Designing a nanobody against an archaeal RelE toxin

The target is RelE, the toxin of an archaeal addiction module, and the binder is a nanobody. All structures and binding outcomes here come from computation, not from experimental measurement.

Target sequence: MYTDIYSEEITKKLAKLKKKDQKQYEKVLKKIDQILDNPQHRYKELHFIMKGVKRVHIGHFVLVFKINHINKIISFEDYDHHDNIYL

Starting nanobody: QVQLQESGGGSVQAGGSLKLSCAASGRDVSIDRMGWFRQAPGQDREFVATISSGGRTDYADSVKGRFTISRDNAKNTGYLQMNSLKPEDTAVYYCAASELPVSFRNLALLYWGQGTQVTVSS

Predicted structure:
Amino acid sequence: MYTDIYSEEITKKLAKLKKKDQKQYEKVLKKIDQILDNPQHRYKELHFIMKGVKRVHIGHFVLVFKINHINKIISFEDYDHHDNIYL
Amino acid sequence: QVQLQESGGGSVQAGGSLKLSCAASGRDVSIDRMGWFRQAPGQDREFVATISSGGRTDYADSVKGRFTISRDNAKNTGYLQMNSLKPEDTAVYYCAASELPVSFRNLALLYWGQGTQVTVSS
Repeated sequence: MYTDIYSEEITKKLAKLKKKDQKQYEKVLKKIDQILDNPQHRYKELHFIMKGVKRVHIGHFVLVFKINHINKIISFEDYDHHDNIYL
Repeated sequence: QVQLQESGGGSVQAGGSLKLSCAASGRDVSIDRMGWFRQAPGQDREFVATISSGGRTDYADSVKGRFTISRDNAKNTGYLQMNSLKPEDTAVYYCAASELPVSFRNLALLYWGQGTQVTVSS
């Protein structure tokens, strides 16, 4: 089983989302569970220069995470509109 | 605000068992993460176990295979079944909780209980 950890950035955004849009918040939590259940899936990278930084779409928003297969850790880093997430 | 109340602490002989409970209460409580820490005299508070609302668990290496964390989401209550207890398990056990998915490294986002004493004698 992979351990989940969360950045300060995603924690702040999830707190706001929970208050603003409960339905979308629940979709994000479901996606997090799916990722944790499928750590070996070949997720798309956020950007080709940023190796190891993965993303999935949830509607117009993007959930950003990293997977460390050696230590079996999934780090959830950010959640934002796709217009804002690009570095 | 979330309030946490631990129960189930006490004294047992080595090899014995105890089950701790942690009841969360408050207006519109929605607990995502529950867990346990412990602190022995003269030592730092150490992580014991955590469980998410989805049932995902993690344990300190010192308790794996002996302790089992569980929860009842309808009652906002977490449990720690402690088996094969050793004298080194003697500590005050603290329940901790968060309404959001958080790392236990960010202790400022956790609510804390008052602690319950567990004493394991030889």

Residues are numbered sequentially along each chain, not by an antibody scheme. The nanobody starts out against the target's helices and the strand near its N-terminus. In CDR1, Ser30 hydrogen-bonds to target Lys18, and Arg33 forms a salt bridge with target Asp4. In CDR2, Arg56 pairs with the target's Asp33 and Asp37 and rests on its Leu36. In CDR3, Glu99 makes a backbone hydrogen bond to target Lys18, Leu100 lies against target Ala15 and Tyr25, and Pro101 meets target Tyr6 and Leu29.

Each design mutates the template, meaning the best design so far, and is compared with it.

Design 1. What does S53F do in CDR2?

Prediction: Binding is much stronger. Ser53 has no lasting contact with the target, whereas phenylalanine lies against Glu26 and Leu29 on a target helix. The ring probably covers nonpolar surface that serine cannot reach. Binder Asp32 also gains a salt bridge to target Lys18, and both hydrogen-bonds to and rests on target Tyr25. This design becomes the template.

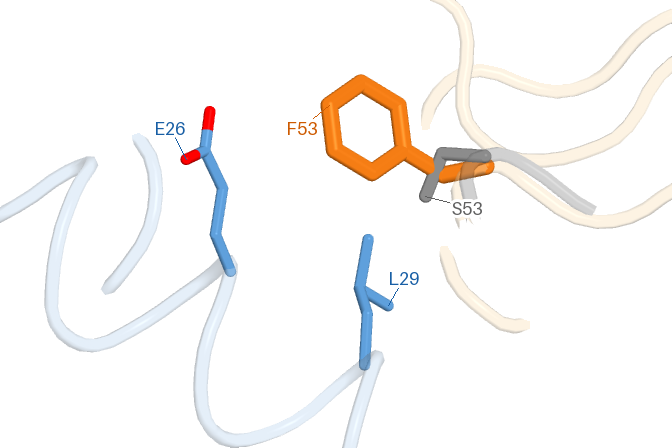
S53F beside target Glu26 and Leu29, with the old binder laid onto the new pose; close-ups show the old side chain in gray, the new one in orange and target residues in blue. Throughout, dashed lines are the polar contacts of just the one model drawn; the description keeps to bonds found in a majority of the models.

Design 2. How does L100S in CDR3 fare?

Prediction: Affinity is far lower. Leu100 sits against target Ala15, while serine only grazes target Tyr25. A short, polar side chain seems a poor substitute on this nonpolar patch. Leucine stays.

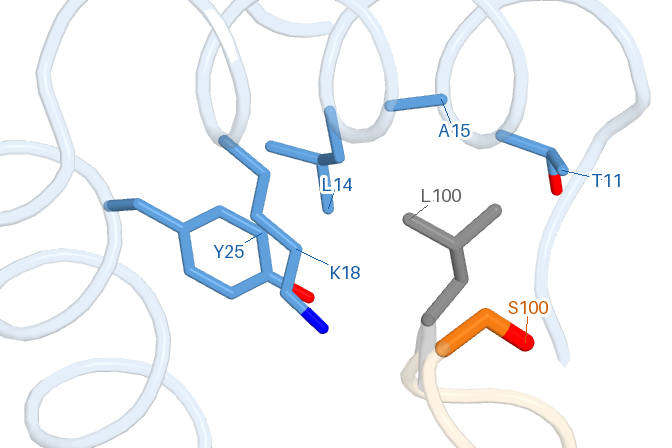
L100S with target Thr11, Leu14, Ala15, Lys18 and Tyr25.

Design 3. What follows from S52N in CDR2?

Prediction: Binding weakens sharply. Asparagine keeps the hydrogen bond that serine makes to target Asp33, and binder Pro101 gains contact with target Leu29. However, binder Asp32 loses its hold on target Lys18 and Tyr25. The larger side chain may shift how the loops sit, although the local contact does not explain the loss. The template is unchanged.

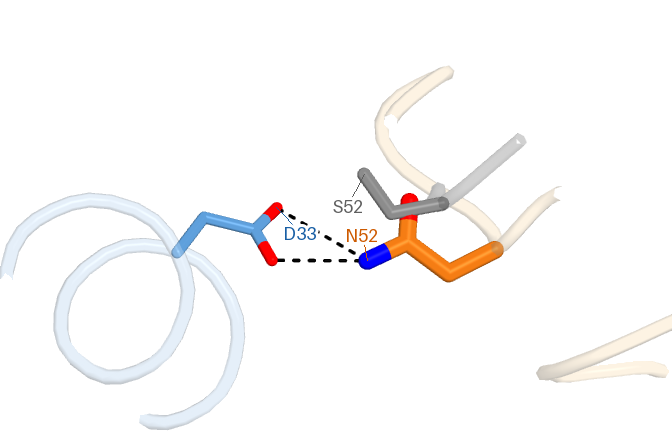
S52N with target Asp33.

Design 4. What happens when D32N in CDR1 is combined with T57H in CDR2?

Prediction: Affinity drops steeply, and the complex cannot be modelled reliably. In the template, Asp32 pairs with target Lys18, hydrogen-bonds to Tyr25 and lies against Tyr25 and Leu29, while binder Thr57 just brushes target Met1. Asparagine lacks the charge for that salt bridge, which is a plausible cause, but the histidine could also contribute. Neither mutation is kept.

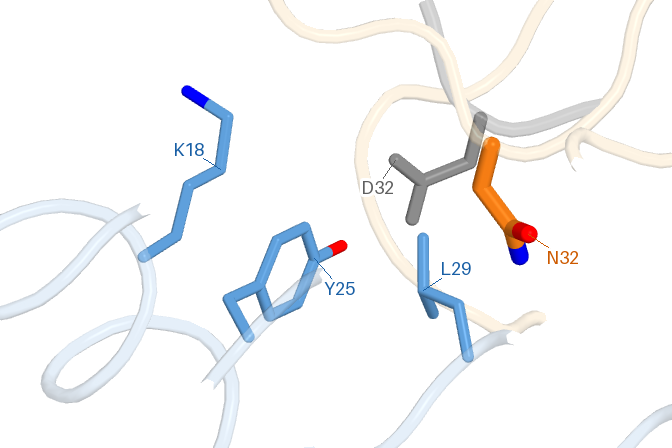
D32N with target Lys18, Tyr25 and Leu29.

Design 5. How do S30T in CDR1 and T57R in CDR2 perform together?

Prediction: Binding is weaker. Thr30 retains the backbone hydrogen bond to target Lys18 and now leans on that residue too. Arg57, like the threonine it replaces, hardly meets target Met1. Binder Arg56, Leu100 and Pro101 add contacts with target Met1, Tyr25 and Leu29, respectively, but binder Asp32 lets go of Lys18 and Tyr25. The new packing may not repay that loss, and neither mutation can be singled out. Both are dropped.

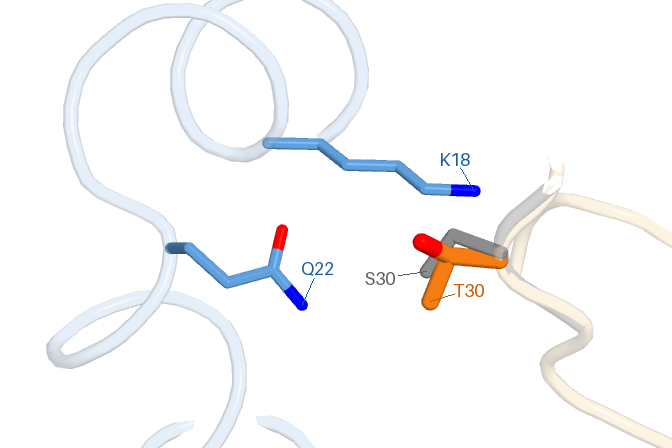
S30T with target Lys18 and Gln22.

Design 6. What comes of R56W in CDR2 together with S103P in CDR3?

Prediction: The pair gives much lower affinity. Arg56 lies along target Asp33, Leu36 and Asp37, forming a salt bridge with the last. Tryptophan covers Met1, Asp33 and Leu36 and hydrogen-bonds to Asp37, but has no charge to offer. Pro103 keeps serine's contact with target Ile5 and adds Tyr6. Binder Arg33 gains a hydrogen bond to target Tyr6, while binder Asp32 loses Lys18 and Tyr25. The lost salt bridges may be the cost, though the two mutations are not separated. The template stands.

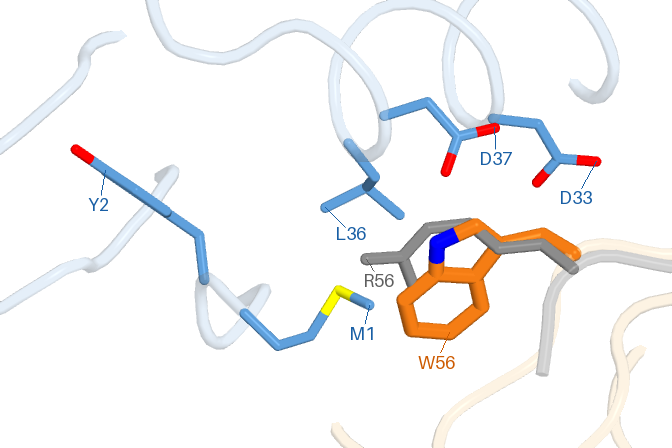
R56W with target Met1, Tyr2, Asp33, Leu36 and Asp37.

Design 7. What is the effect of F53V?

Prediction: Binding is far weaker. Phenylalanine spans target Glu26 and Leu29, whereas valine scarcely reaches Leu29. Target Asp33 also loses its hydrogen bond with binder Ser52 and its packing with binder Arg56. Valine is hydrophobic but probably too short to seat CDR2 on the helix. Phe53 stays.

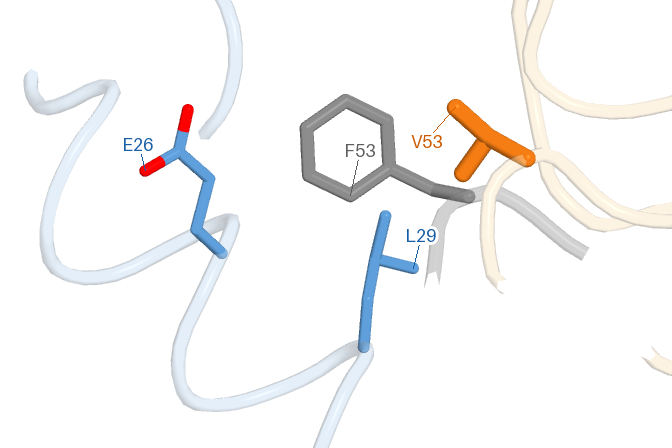
F53V with target Glu26 and Leu29.

Design 8. And what of F53I?

Prediction: Affinity falls a long way. Isoleucine holds no stable contact in place of the ring's packing on target Glu26 and Leu29. Binder Asp32 loses target Lys18 and Tyr25, even as binder Arg33 and Pro101 gain target Tyr6 and Leu29. This branched side chain apparently lacks the ring's reach and flat face, and it is not adopted.

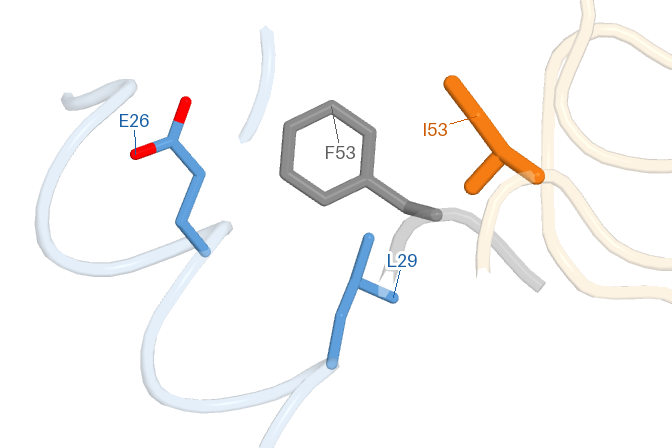
F53I with target Glu26 and Leu29.

Design 9. What does I31L do in CDR1?

Prediction: Affinity is higher. Ile31 has no consistent partner, but leucine settles against target Gln22, Tyr25 and Glu26. It branches farther from the backbone, which may suit this helix surface. Binder Phe53 now also reaches target Lys30.

Polar contacts rearrange as well. Binder Glu99 gains a salt bridge to target Lys18 as binder Asp32 loses its own, along with its hydrogen bond to Tyr25. Binder Ser30 gives up its bond to Lys18, and binder Arg27 comes near that lysine's like charge. The Asp32 bonds are thus dispensable in this pose. Leu31 joins Phe53 in the template.

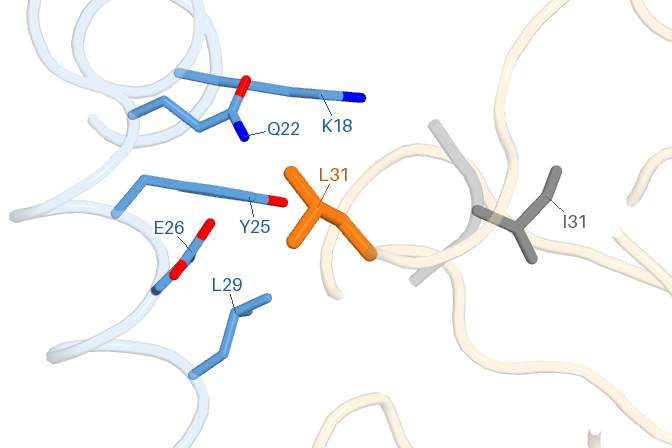
I31L with target Lys18, Gln22, Tyr25, Glu26 and Leu29, the old binder laid onto the new pose.

Design 10. How does R56S fare in CDR2?

Prediction: Binding is much weaker. Serine hydrogen-bonds to target Asp37 but gives up arginine's salt bridge there and its packing on Met1, Asp33, Leu36 and Asp37. Binder Leu100 moves from target Ala15 and Tyr25 to Tyr6, and binder Glu99 loses a backbone bond to Tyr25. Smaller gains, such as a backbone bond from binder Gly54 to target Asp33, do not appear to compensate. This acidic end of the helix likely favors a long, positive side chain, so Arg56 remains.

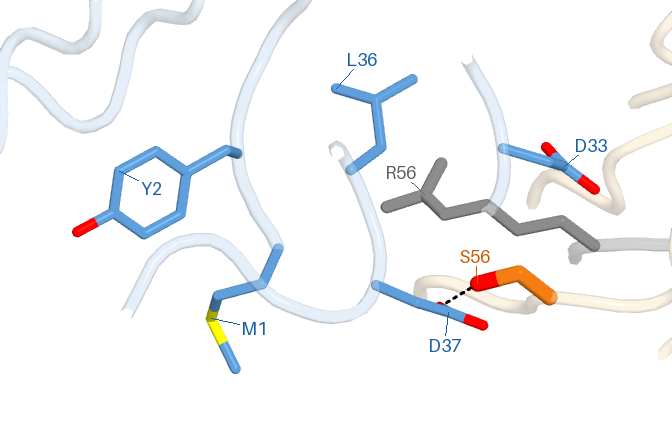
R56S with target Met1, Tyr2, Asp33, Leu36 and Asp37.

Design 11. What happens with D58F at the edge of CDR2?

Prediction: Affinity is far lower. Aspartate and phenylalanine both lie against target Met1, so the contacts do not account for the drop. Removing a negative charge near the target's N-terminus is one possible cause. The template is retained.

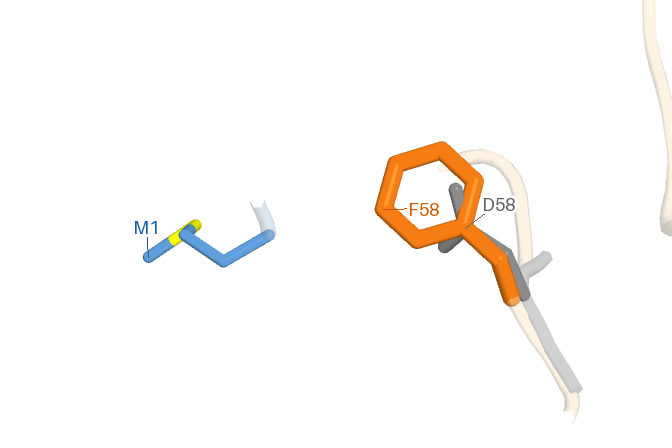
D58F with target Met1.

Design 12. What follows from D58E together with S98A in CDR3?

Prediction: Binding is stronger. Glu58 rests on target Met1 as aspartate does, and binder residue 98 has no persistent target contact as either serine or alanine. The contacts leave the gain unexplained. Glutamate keeps the charge with more reach, and alanine might influence the shape of CDR3, but neither is tested alone. Both enter the template.

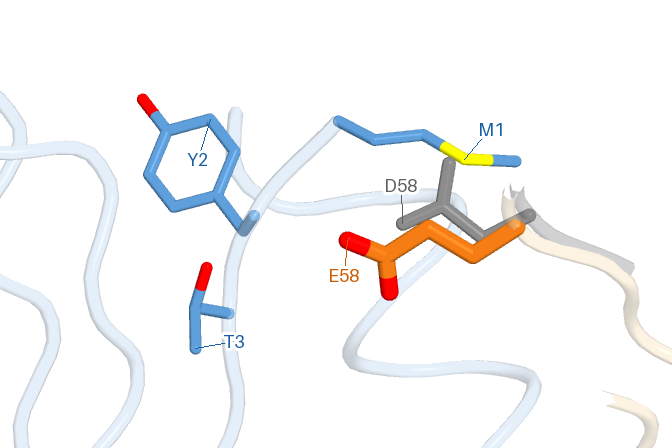
D58E with target Met1, Tyr2 and Thr3.

Design 13. What does F53I do in this template?

Prediction: Binding is again much weaker. Isoleucine now touches target Leu29 and Lys30 but misses Glu26, which the ring also covers. Binder Arg56, Pro101 and Ser103 lose their packing on target Leu36, Tyr25 and Ile5, respectively. An incomplete fit here may loosen the wider interface. Phenylalanine is kept.

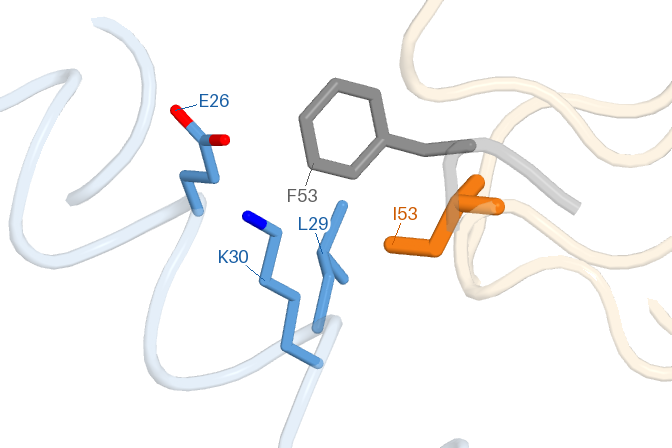
F53I with target Glu26, Leu29 and Lys30.

Design 14. How does P101F in CDR3 perform?

Prediction: Affinity plunges, and no dependable pose emerges. Pro101 nestles among target Tyr6, Leu14, Tyr25 and Leu29, where the strand meets the helices. Phenylalanine may be too bulky for that space, and it also removes proline's restraint on the loop backbone. Proline stays.

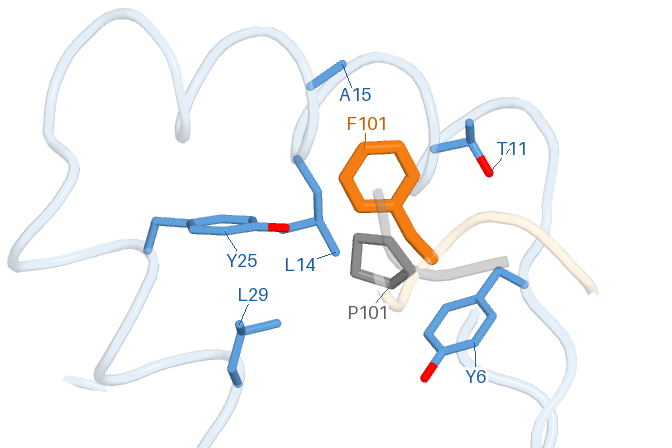
P101F with target Tyr6, Thr11, Leu14, Ala15, Tyr25 and Leu29.

Design 15. What comes of pairing S52T and R56F in CDR2?

Prediction: Together they make binding far weaker. Thr52 preserves the hydrogen bond to target Asp33, and binder Gly54 adds a backbone bond to it. Phe56 lies on target Leu36 and Asp37 but loses arginine's contact with Asp33 and its salt bridge to Asp37. The missing charge fits the other results at position 56, although threonine may share responsibility. Neither is carried forward.

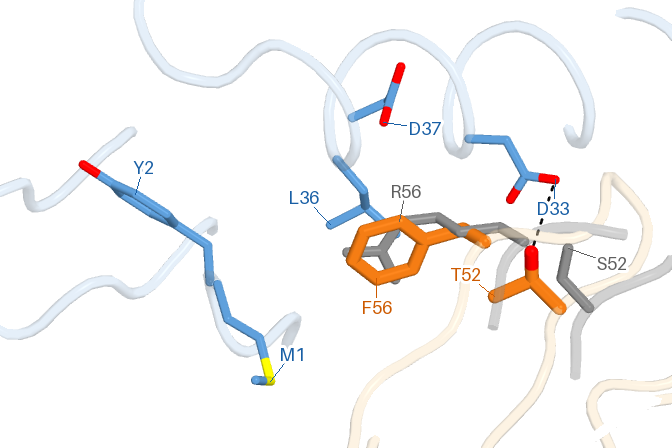
R56F and S52T with target Met1, Tyr2, Asp33, Leu36 and Asp37.

Design 16. What is the effect of F53G?

Prediction: Affinity is much lower. Glycine has no side chain to replace the ring against target Glu26, Leu29 and Lys30, and it makes no lasting contact. That surface is presumably left uncovered, and the loop may be more flexible. The template is unchanged.

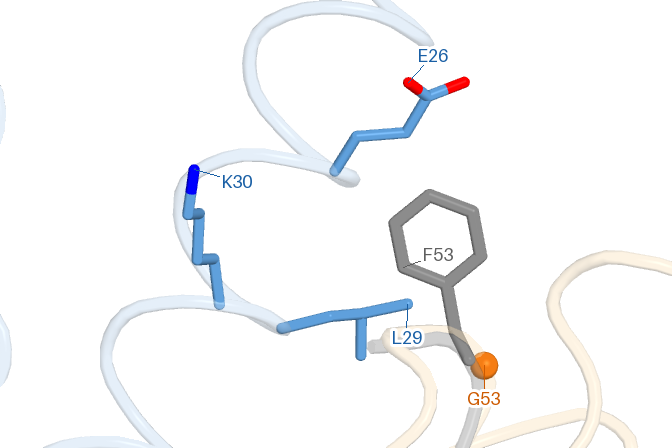
F53G with target Glu26, Leu29 and Lys30.

Design 17. What happens with F53E?

Prediction: Binding weakens greatly, and the model finds no trustworthy pose. The ring covering target Glu26, Leu29 and Lys30 gives way to a carboxylate. Glutamate could in principle pair with Lys30, but it would probably sit poorly beside acidic Glu26 and nonpolar Leu29. The mutation is discarded.

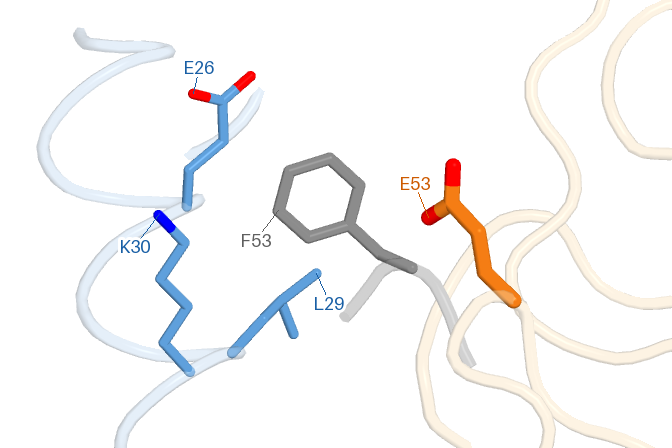
F53E with target Glu26, Leu29 and Lys30.

The best overall is design 12, carrying I31L, S53F, D58E and S98A. Its predicted binding is much stronger than that of the starting nanobody, and its interface is modelled with confidence.

Final nanobody: QVQLQESGGGSVQAGGSLKLSCAASGRDVSLDRMGWFRQAPGQDREFVATISFGGRTEYADSVKGRFTISRDNAKNTGYLQMNSLKPEDTAVYYCAAAELPVSFRNLALLYWGQGTQVTVSS

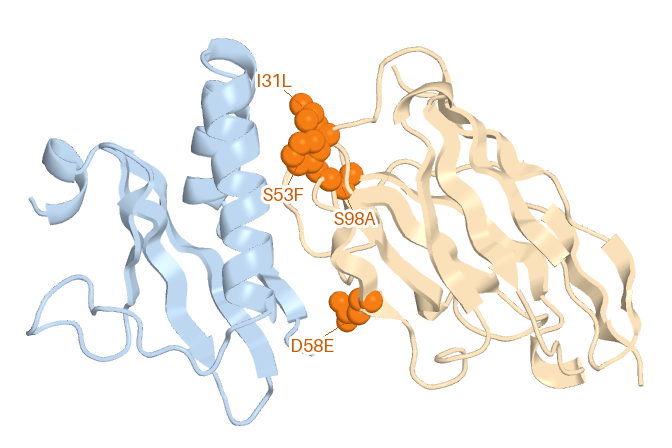
The final complex, with the target in pale blue, the binder in pale orange and side chains that differ from the start as orange spheres.

For this target, the predictions favor shape-matched nonpolar side chains along the helix from Gln22 to Lys30: leucine at binder position 31 and phenylalanine at 53. In CDR3, they favor Leu100 against target Ala15 and Tyr25, and compact Pro101 among target Tyr6, Leu14, Tyr25 and Leu29.

Around this core, they favor polar partners. Binder Arg56 supplies length and positive charge near target Asp37, and small Ser52 bonds to target Asp33. Binder Glu58 beside target Met1 is favored, with the caveat that it arrives together with Ala98. Salt bridges from binder Arg33 to target Asp4 and from binder Glu99 to target Lys18 also feature in the final model, though no mutation tests them directly.

The predictions argue against small, branched or acidic replacements for binder Phe53, serine at 100, asparagine at 52, phenylalanine at 58 or 101, and removal of the charge at 56. Keeping a hydrogen bond or adding hydrophobic bulk does not by itself raise predicted affinity, since each side chain must suit the shape and charge of the patch it faces.